# Nanobody design against a Myxococcia phosphoglycolate phosphatase

Target, phosphoglycolate phosphatase from Myxococcia: MAEIKAIAFDFDGVVLENAHVKTEAFVELFAEYGAEAQARVKAHHLDNLGISRFKKFAWIYDNVLHEPLSEEQSKALGERFSALALDKVLAAPFVTGAREALTALVAHCPMFVVSGTPQEELDLIVDRRDLRSSFREVHGSPREKPVILADLLQRYKLSRDELLFIGDGMSDYKAAVAVGVEFLARDTPDLHDQWVSLEVELRPDLRTLVDVVRGWGRV

Starting nanobody (numbered sequentially along the chain): QVQLVESGGGLVQAGGSLRLSCAASGSSFTILKVGWYRQAPGKQRELVATIFRGGGTTYADSVKGRFTISRDNAKNTVYLQMNSLKPEDTAVYYCRHVVRIGDDRYDYWGQGTQVTVSS

Modelled complex:
Amino acid sequence: MAEIKAIAFDFDGVVLENAHVKTEAFVELFAEYGAEAQARVKAHHLDNLGISRFKKFAWIYDNVLHEPLSEEQSKALGERFSALALDKVLAAPFVTGAREALTALVAHCPMFVVSGTPQEELDLIVDRRDLRSSFREVHGSPREKPVILADLLQRYKLSRDELLFIGDGMSDYKAAVAVGVEFLARDTPDLHDQWVSLEVELRPDLRTLVDVVRGWGRV
Amino acid sequence: QVQLVESGGGLVQAGGSLRLSCAASGSSFTILKVGWYRQAPGKQRELVATIFRGGGTTYADSVKGRFTISRDNAKNTVYLQMNSLKPEDTAVYYCRHVVRIGDDRYDYWGQGTQVTVSS
């Protein structure tokens, strides 16, 4: 019977409650224009997830503010947005049970961060939140999650059923399936029905993670 | 090959209880998840409860609070405790194991056990 011998964590929405950080930072960027403008900014941002922030700035200036936007102003907004998002991430609460689980598991098995967050930003956050000692390795973008997971299996001499990947997004699930590693979904309302349809094991937070890991494969 | 043996079915009065068992045997397999399904005459087979590798469970709305799925790893056996049984719970109950053998996934089904709930 295979036991979990290593754990990989997505970061945003799994360790820290910062999945909506980009939305909050984007809305805050336009606070000077009042609540109605912010509501329109928020609606556009949510309708256009995955679209360049610079295209969204252009749209907002044209359709909400009715002001011209120079290339230099757009670049400055991008930098300010990045700074605001970092502040919110550094202030974000832990996912319930995450700190306790990391503390309890660090002596049990190696743990890793596998995140889409740019490597430099991820390193800063992990250091500022005093999380470095919990993780054997911290991996962000541009490296892709399947590549990172496969590399960990090879370097740590793990079979696929010995590595558990914990994620809150479909990209995490797809990476786990592509590599064949075990997966636990951190459940959220937006994806709950998808997790159920996919018959993926899910938890609302990390309060029971120690029990999950210790009991894994006991069925 | 994997062999599944269900037991514990029978006739019981409404309000009563039954415990179904599903024992798995064979060599060189890993159980990924286990489900209980039921099928009443003329109806499609429906999912009743699932237990996952991490110990998580799910239940059909019609049985929540009355049925409990559990496992005994030492006996390689999964149970369905059925309390407060109703006539509409009458069905053939099947266990399903999703297993891995080598690199491949397989579904195995038991032959079924009859549960009859009289009013």
């Amino acid at each position: 019977m295979a036991e979990i011998k290593a754990i990989a964590f997505d970061f945003d929405g799994v360790v820290l409650e910062n999945a909506h950080v980009k939305t909050e930072a984007f809305v805050e960027l336009f606070a000077e224009y009042g609540a109605e403008a912010q509501a329109r900014v928020k609606a556009h941002h949510l309708d256009n997830l995955g679209i360049s922030r610079f295209k969204k700035f252009a749209w907002i200036y044209d359709n909400v503010l009715h002001e011209p936007l120079s290339e230099e102003q757009s670049k400055a907004l991008g930098e300010r947005f990045s700074a605001l998002a970092l502040d919110k991430v550094l202030a974000a609460p832990f996912v319930t049970g995450a700190r306790e689980a990391l503390t309890a598991l660090v002596a049990h098995c190696p743990m890793f961060v596998v995140s889409g967050t740019p490597q430099e930003e991820l390193d800063l956050i992990v250091d500022r939140r005093d999380l470095r000692s919990s993780f054997r390795e911290v991996h962000g973008s541009p490296r892709e999650k399947p590549v990172i997971l496969a590399d960990l299996l090879q370097r740590y001499k793990l079979s696929r059923d010995e590595l558990l990947f914990i994620g809150d997004g479909m990209s995490d699930y797809k990476a786990a399936v592509a590599v064949g590693v075990e997966f636990l979904a951190r459940d959220t309302p937006d994806l709950h029905d998808q997790w159920v349809s996919l018959e993926v094991e899910l938890r609302p937070d990390l309060r029971t993670l120690v029990d999950v890991v210790r009991g894994w494969g006991r069925v | 090959q994997v062999q599944l043996v269900e037991s514990g079915g029978g006739l019981v009065q409404a309000g009563g209880s039954l415990r179904l068992s599903c024992a798995a045997s064979g060599s060189s397999f890993t159980i990924l998840k286990v489900g209980w399904y039921r099928q009443a005459p003329g109806k499609q087979r429906e999912l009743v409860a699932t237990i996952f590798r991490g110990g998580g469970t799910t239940y059909a709305d019609s049985v929540k609070g009355r049925f409990t799925i559990s496992r005994d790893n030492a006996k390689n056996t999964v149970y369905l405790q059925m309390n407060s049984l109703k006539p509409e719970d009458t069905a053939v109950y099947y266990c399903r194991h999703v297993v891995r053998i080598g690199d491949d996934r397989y579904d195995y089904w038991g032959q079924g056990t009859q549960v009859t709930v009289s009013s």

All structures and binding effects here come from computer prediction, not from laboratory tests.

## CDR2 and position 96

Phe52Asn + Arg53Pro + Arg96Tyr is predicted to lower affinity sharply. In the starting binder, Phe52 rests against target Glu199, Val200 and Glu201. Arg53 forms a salt bridge with target Glu182, leans on Trp216 and hydrogen-bonds backbone to backbone with Gly217, while Arg96 pairs with target Glu199. The mutant gives up a ring and two positive charges facing an acidic surface, and cannot be placed reliably.

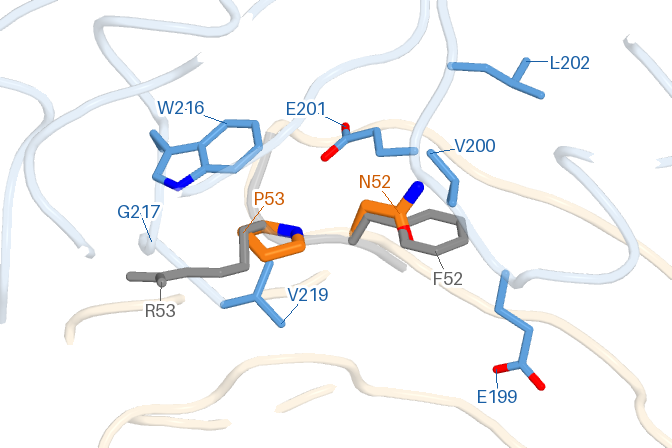
Arg53Pro and Phe52Asn overlaid on the earlier pose near target Glu199, Glu201 and Trp216, with old side chains gray, new ones orange and target residues blue. Each close-up shows one of several predicted models, with close polar atoms joined by dashes; the discussion ignores those that don't recur across predictions.

With Gly55Glu + Gly56Asn, modelled association is strongly disfavored relative to the current lead, still the starting design. Both glycines hydrogen-bond through their backbones to target Glu201, and the mutant has no dependable pose. Side chains may crowd this turn, and Glu55 could also repel the target glutamate.

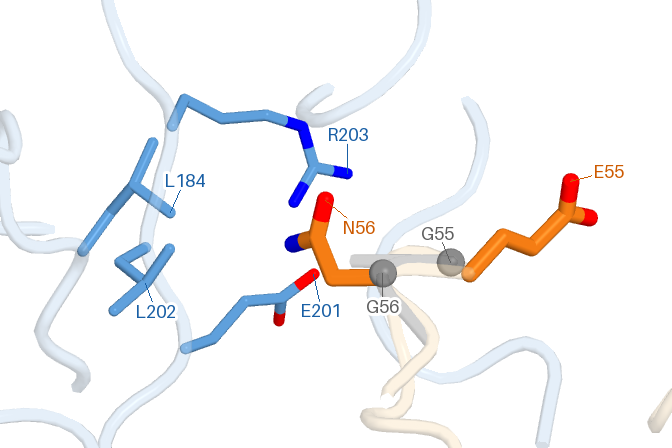
Gly56Asn and Gly55Glu overlaid on the earlier pose beside target Glu201, Leu202 and Arg203.

Predicted affinity for Phe52Pro + Gly54Glu + Gly56Ala goes far down. Binder Gly54 normally offers backbone hydrogen bonds to target Glu201 and Arg203. No convincing complex emerges, perhaps because the loop loses both its aromatic contact and its backbone freedom.

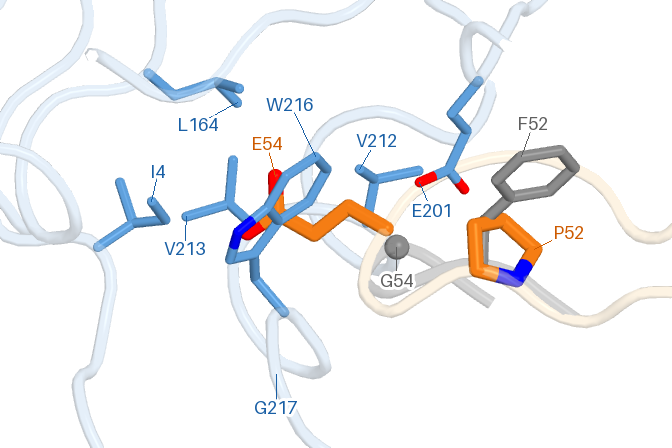
Phe52Pro and Gly54Glu overlaid on the earlier pose near target Glu201, Val212 and Trp216.

Gly54Arg + Arg96His severely compromises computed affinity, again leaving the pose uncertain. The binder's Arg96 salt bridge is given up, and a long side chain enters where Gly54 approaches the target closely. Since both glutamate and arginine at 54 accompany large losses, I suspect size more than charge.

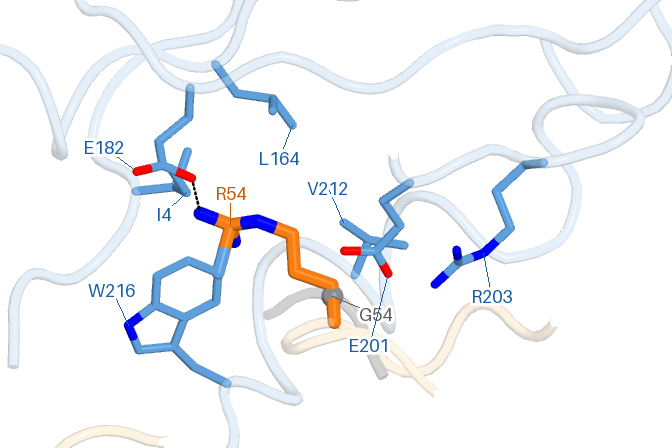
Gly54Arg near target Glu182, Glu201, Arg203 and Trp216.

Swap in Ile51Thr + Arg96Leu and predicted binding stays about level with the current lead, which is kept. The binder loses Ile51's faint touch on target Val219 and Arg96's salt bridge to target Glu199. That bridge looks dispensable, which points toward CDR2 as the source of the earlier losses involving position 96.

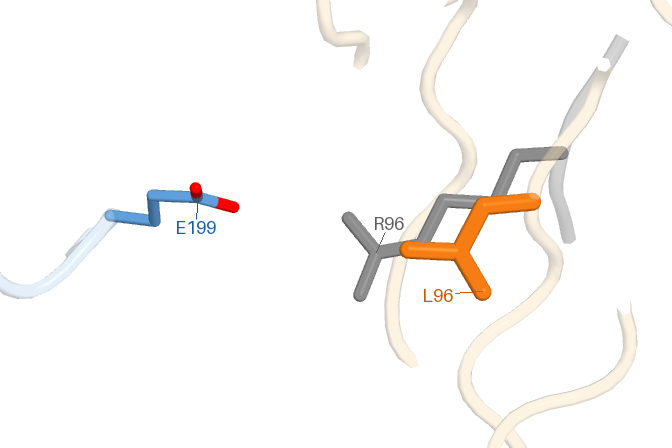
Arg96Leu beside target Glu199.

## CDR1 and the patch around target Val196

With Leu32Val + Thr58Met, the binder is expected to bind better, and this becomes the current lead. Position 32 makes no lasting contact either way. Thr58 had none either, but the longer, flexible Met58 reaches target Val196 and Glu199, plausibly burying more nonpolar surface. Binder Tyr37 and Leu47 also engage Glu199 as Lys33 stops packing there. Binder Arg100 loses its salt bridge to target Asp161 and gains a hydrogen bond to the Gly180 backbone.

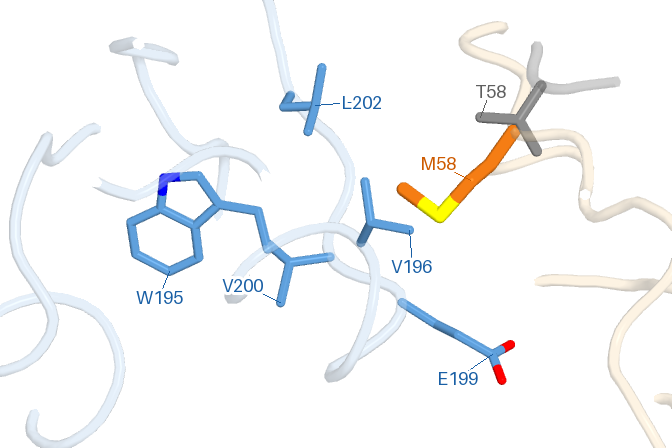
Thr58Met near target Trp195, Val196 and Glu199.

Thr30Ile + Thr57Leu comes out as affinity-enhancing in the prediction and is carried forward. Neither threonine had a stable contact. Binder Ile30 now grazes target Ala2 and Asp161, while Leu57 stays unengaged. Binder Arg53 exchanges a hydrogen bond to the Ala2 backbone for a salt bridge with target Asp161, so the benefit may be indirect.

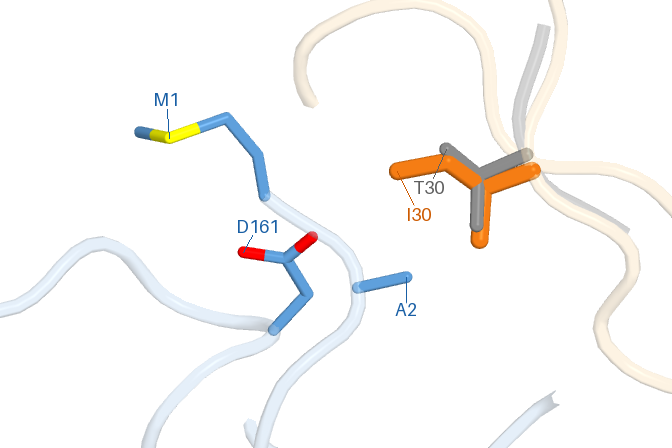
Thr30Ile near target Met1, Ala2 and Asp161.

For Ile31Val + Asp104Glu, modelled association is on par with the current lead, and the pair is not adopted. Both replacements are conservative, and neither binder position holds a contact before or after.

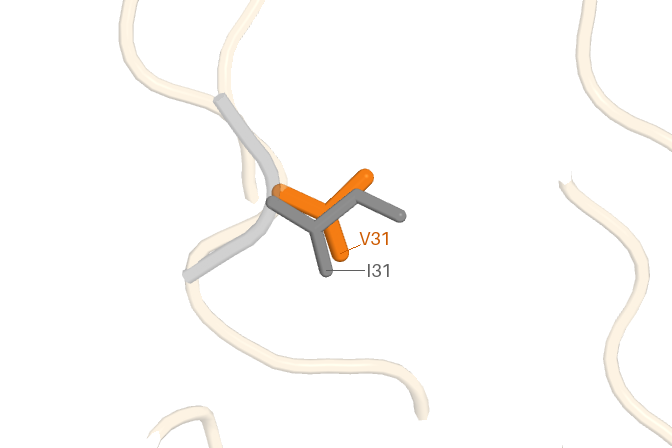
Ile31Val, with no target residue close enough to draw.

Predicted affinity for Ile30Thr + Met58Thr + Asp104Glu goes down. Binder Thr30 only brushes target Ala2, Thr58 merely grazes Val196 where methionine packed against it and Glu199, and Glu104 finds no partner. Asp104Glu appeared harmless in the previous mutant, so the two returns to threonine are the likelier cause.

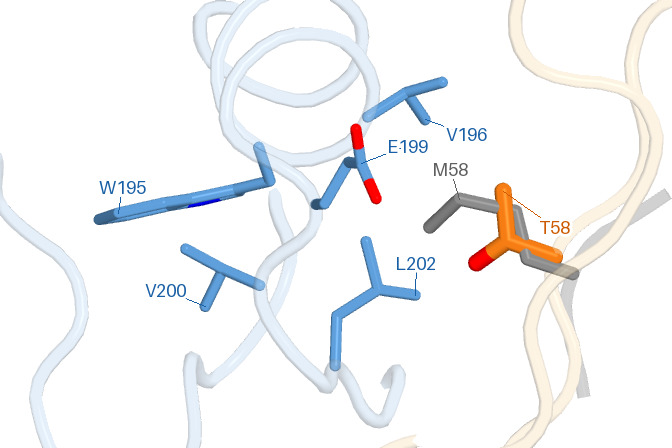
Met58Thr near target Trp195, Val196 and Glu199.

## CDR2 and CDR3 around target Arg160, Asp161 and Glu182

Arg53Lys + Arg100Ile compromises predicted affinity. Binder Lys53 keeps arginine's contacts with target Glu182, Trp216 and Gly217, but loses the bridge to Asp161. Ile100 retains none of Arg100's contacts with target Asp161, Gly180 and Glu182, and binder Arg105 also lets go of Glu182. Arginine's broad, charged tip probably serves these neighboring acids better than either substitute.

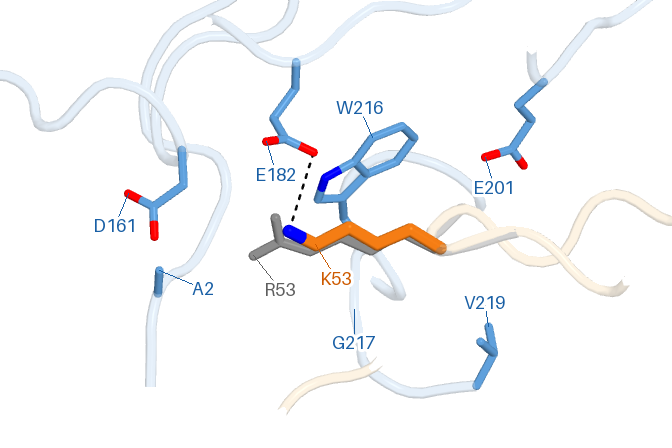
Arg53Lys near target Asp161, Glu182, Trp216 and Gly217.

Swap in Ile31Val + Gly102Asn + Asp104Glu and the result is a stronger predicted binder, the new current lead. Binder Glu104 forms a salt bridge with target Arg160, which Asp104 did not. Asp103 gains packing against target Ser159 and Ile30 settles onto Ala2, although binder Arg100 now sits near the like-charged Arg160. The other two replacements were neutral together, so Gly102Asn makes the difference in this background. It has no steady target contact and may instead shape CDR3 to present its acids.

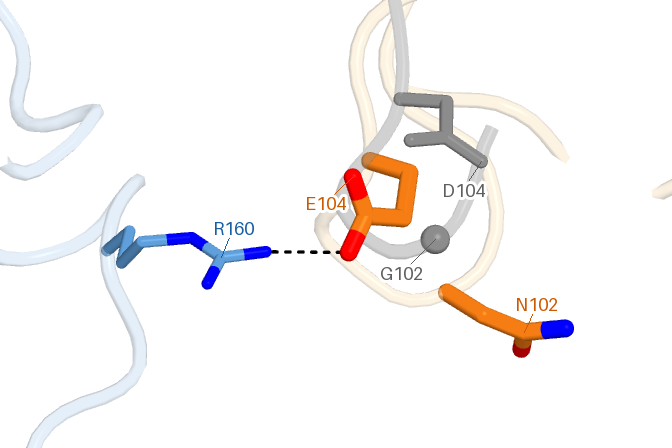
Asp104Glu and Gly102Asn near target Arg160.

With Gly56Leu + Asp103Tyr, the binder is expected to bind much worse. Binder Asp103 had a salt bridge to target Arg160 and hydrogen bonds involving Arg160 and Asp161, whereas Tyr103 keeps only the packing against Ser159 and Arg160. Leu56 retains its backbone bond to target Glu201 and adds packing there and on Leu202, but binder Tyr37 and Leu47 no longer pack against Glu199. The added bulk apparently cannot make up for what is lost.

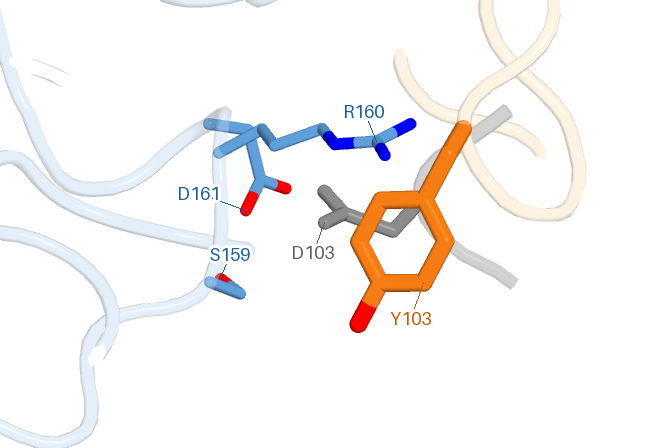
Asp103Tyr near target Ser159, Arg160 and Asp161.

## The CDR2 turn, the target's C-terminal tail and nearby charges

Ile30Thr + Gly55Tyr + Glu104Tyr is computed to be strongly affinity-lowering. Binder Tyr55 trades glycine's backbone bond to target Glu201 for glancing contacts with Glu201, Arg203, Gly215 and Arg218. Tyr104 loses the Arg160 salt bridge, and Thr30 loosens the contact with target Ala2. Binder Arg53 also drops its bridge to Asp161, so several losses may add up.

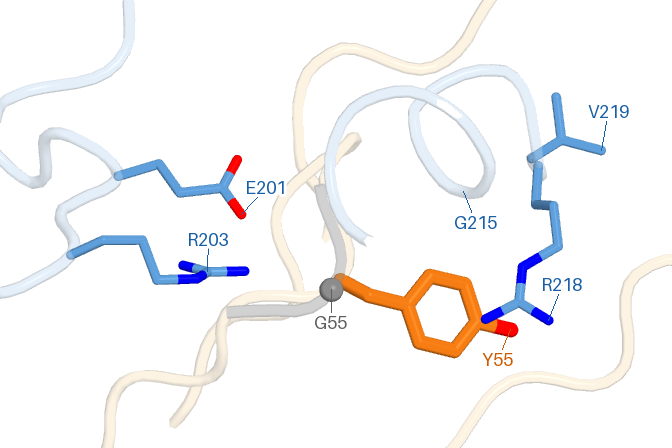
Gly55Tyr near target Glu201, Arg203, Gly215 and Arg218.

For Arg53His + Gly56Phe, modelled association is heavily disfavored. Binder His53 stays against target Trp216 and Gly217 but forms neither of arginine's salt bridges, as fits a shorter, mostly neutral side chain. Phe56 lies against target Leu202 and Arg203 instead of hydrogen-bonding to Glu201. The pose shifts, and binder Gly54 exchanges its bonds to Glu201 and Arg203 for one to Gly215.

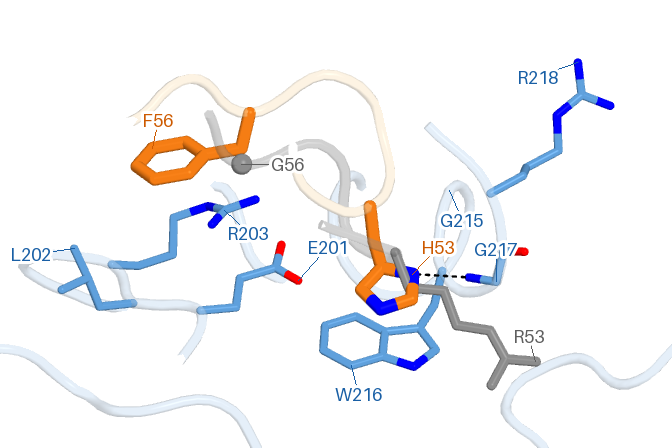
Arg53His and Gly56Phe near target Glu201, Leu202, Arg203 and Trp216.

Predicted affinity for Ile30Leu + Phe52Asp + Arg100Tyr falls steeply, with no trustworthy pose. Binder Ile30's contact with target Ala2 is put at risk, and Tyr100 lacks the charge to pair with Glu182. Asp52 puts an acid where phenylalanine lay against target Glu199 and Glu201, which likely causes repulsion.

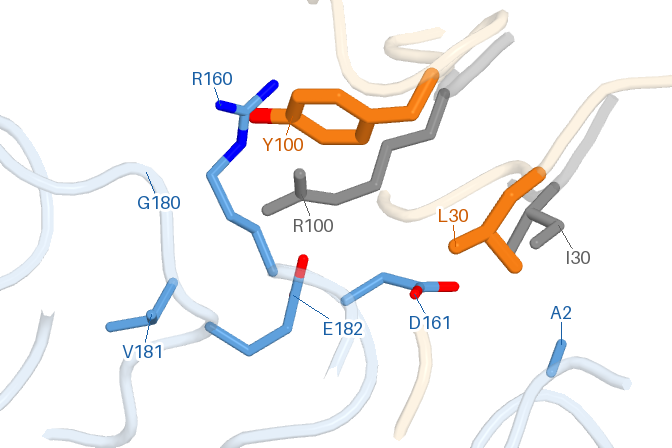
Arg100Tyr and Ile30Leu overlaid on the earlier pose near target Ala2, Asp161 and Glu182.

Arg100Glu + Asp103His weakens computed affinity. Binder Glu100 gives up the bridge to target Glu182 and sits near the like-charged Asp161. His103 loses aspartate's network around target Arg160 and just skims Asp161. The salt bridges from binder Arg53 to Asp161 and from Glu104 to Arg160 also go, suggesting that these charge pairs support one another.

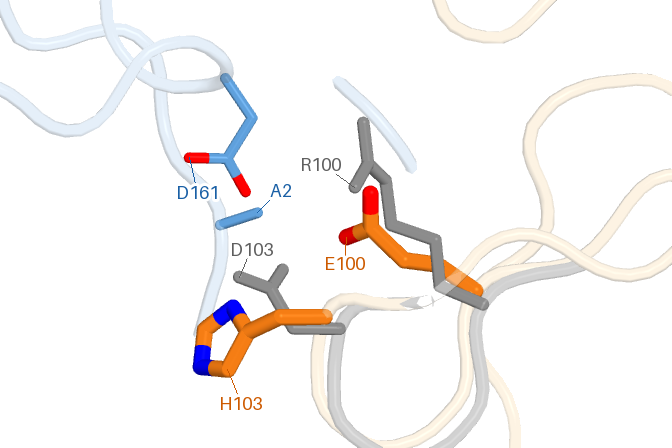
Arg100Glu and Asp103His near target Ala2 and Asp161, with the old binder overlaid on the new pose.

Swap in Ile51Ser + Arg53Ser and the nanobody ends up a far weaker predicted binder, in a different pose. Binder Ser51 loses the light touch on target Val219, and Ser53 rests against Glu199, having left all of Arg53's partners. Threonine at 51 was tolerated earlier, so losing the arginine is the more probable cause.

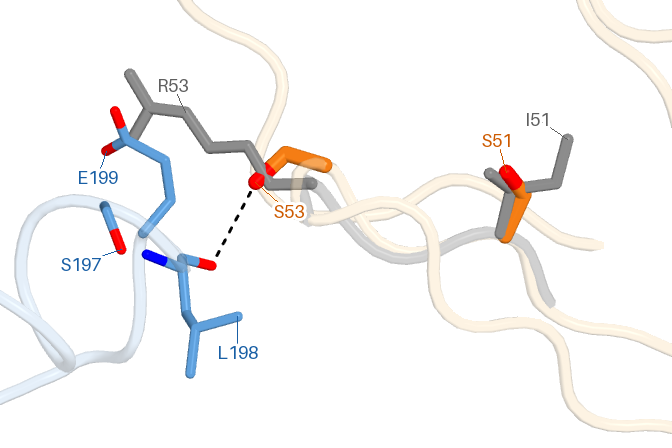
Arg53Ser and Ile51Ser near target Ser197, Leu198 and Glu199, with the old binder overlaid on the new pose.

With Gly54Val + Gly55Tyr + Gly56Asn, the binder is expected to bind far worse, and no reliable pose is found. All three glycines that hydrogen-bond to target Glu201 now carry side chains, which probably stops the turn from fitting closely.

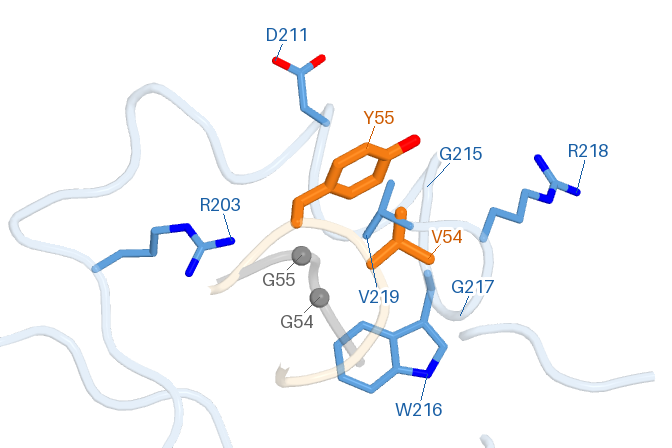
Gly54Val and Gly55Tyr overlaid on the earlier pose near target Arg203, Gly215, Trp216 and Arg218.

## What this target wants from a binder

The best design carries Thr30Ile + Ile31Val + Leu32Val + Thr57Leu + Thr58Met + Gly102Asn + Asp104Glu. Its interface is confidently modelled, and its predicted binding is far better than that of the start.

Final nanobody: QVQLVESGGGLVQAGGSLRLSCAASGSSFIVVKVGWYRQAPGKQRELVATIFRGGGLMYADSVKGRFTISRDNAKNTVYLQMNSLKPEDTAVYYCRHVVRINDERYDYWGQGTQVTVSS

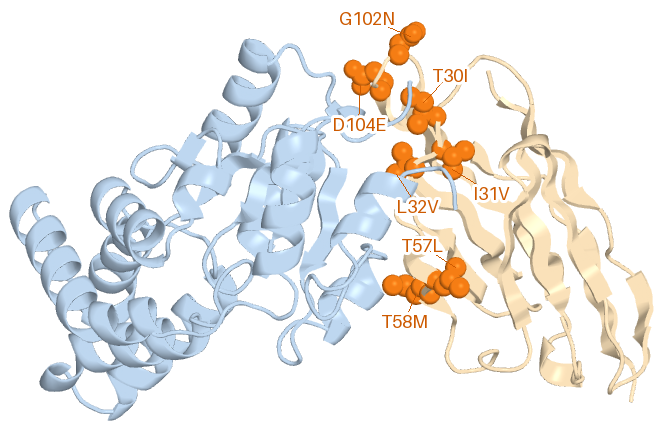
The final complex, with the target pale blue, the binder pale orange and side chains that differ from the start as orange spheres.

The predictions favor an intact CDR2 core: aromatic Phe52 against target residues 199 to 201, Arg53 bridging Asp161 and Glu182, and glycines at 54 to 56 offering their backbones to Glu201. In CDR3 they favor Arg100 facing target Glu182, acidic Asp103 and Glu104 facing Arg160, and Asn102 as a likely loop-shaping residue. Nonpolar side chains suit the edges, with binder Met58 on target Val196 and Ile30 on Ala2. Binder Lys33, Tyr37, Leu47 and Arg96 surround target Glu199, though Arg96 appears replaceable.

They disfavor side chains in the glycine turn, loss of Phe52 or of the arginines at 53 and 100, and uncharged rings at 103 or 104. Since replacements were always tested in groups, the evidence is firmer for these clusters than for any single residue.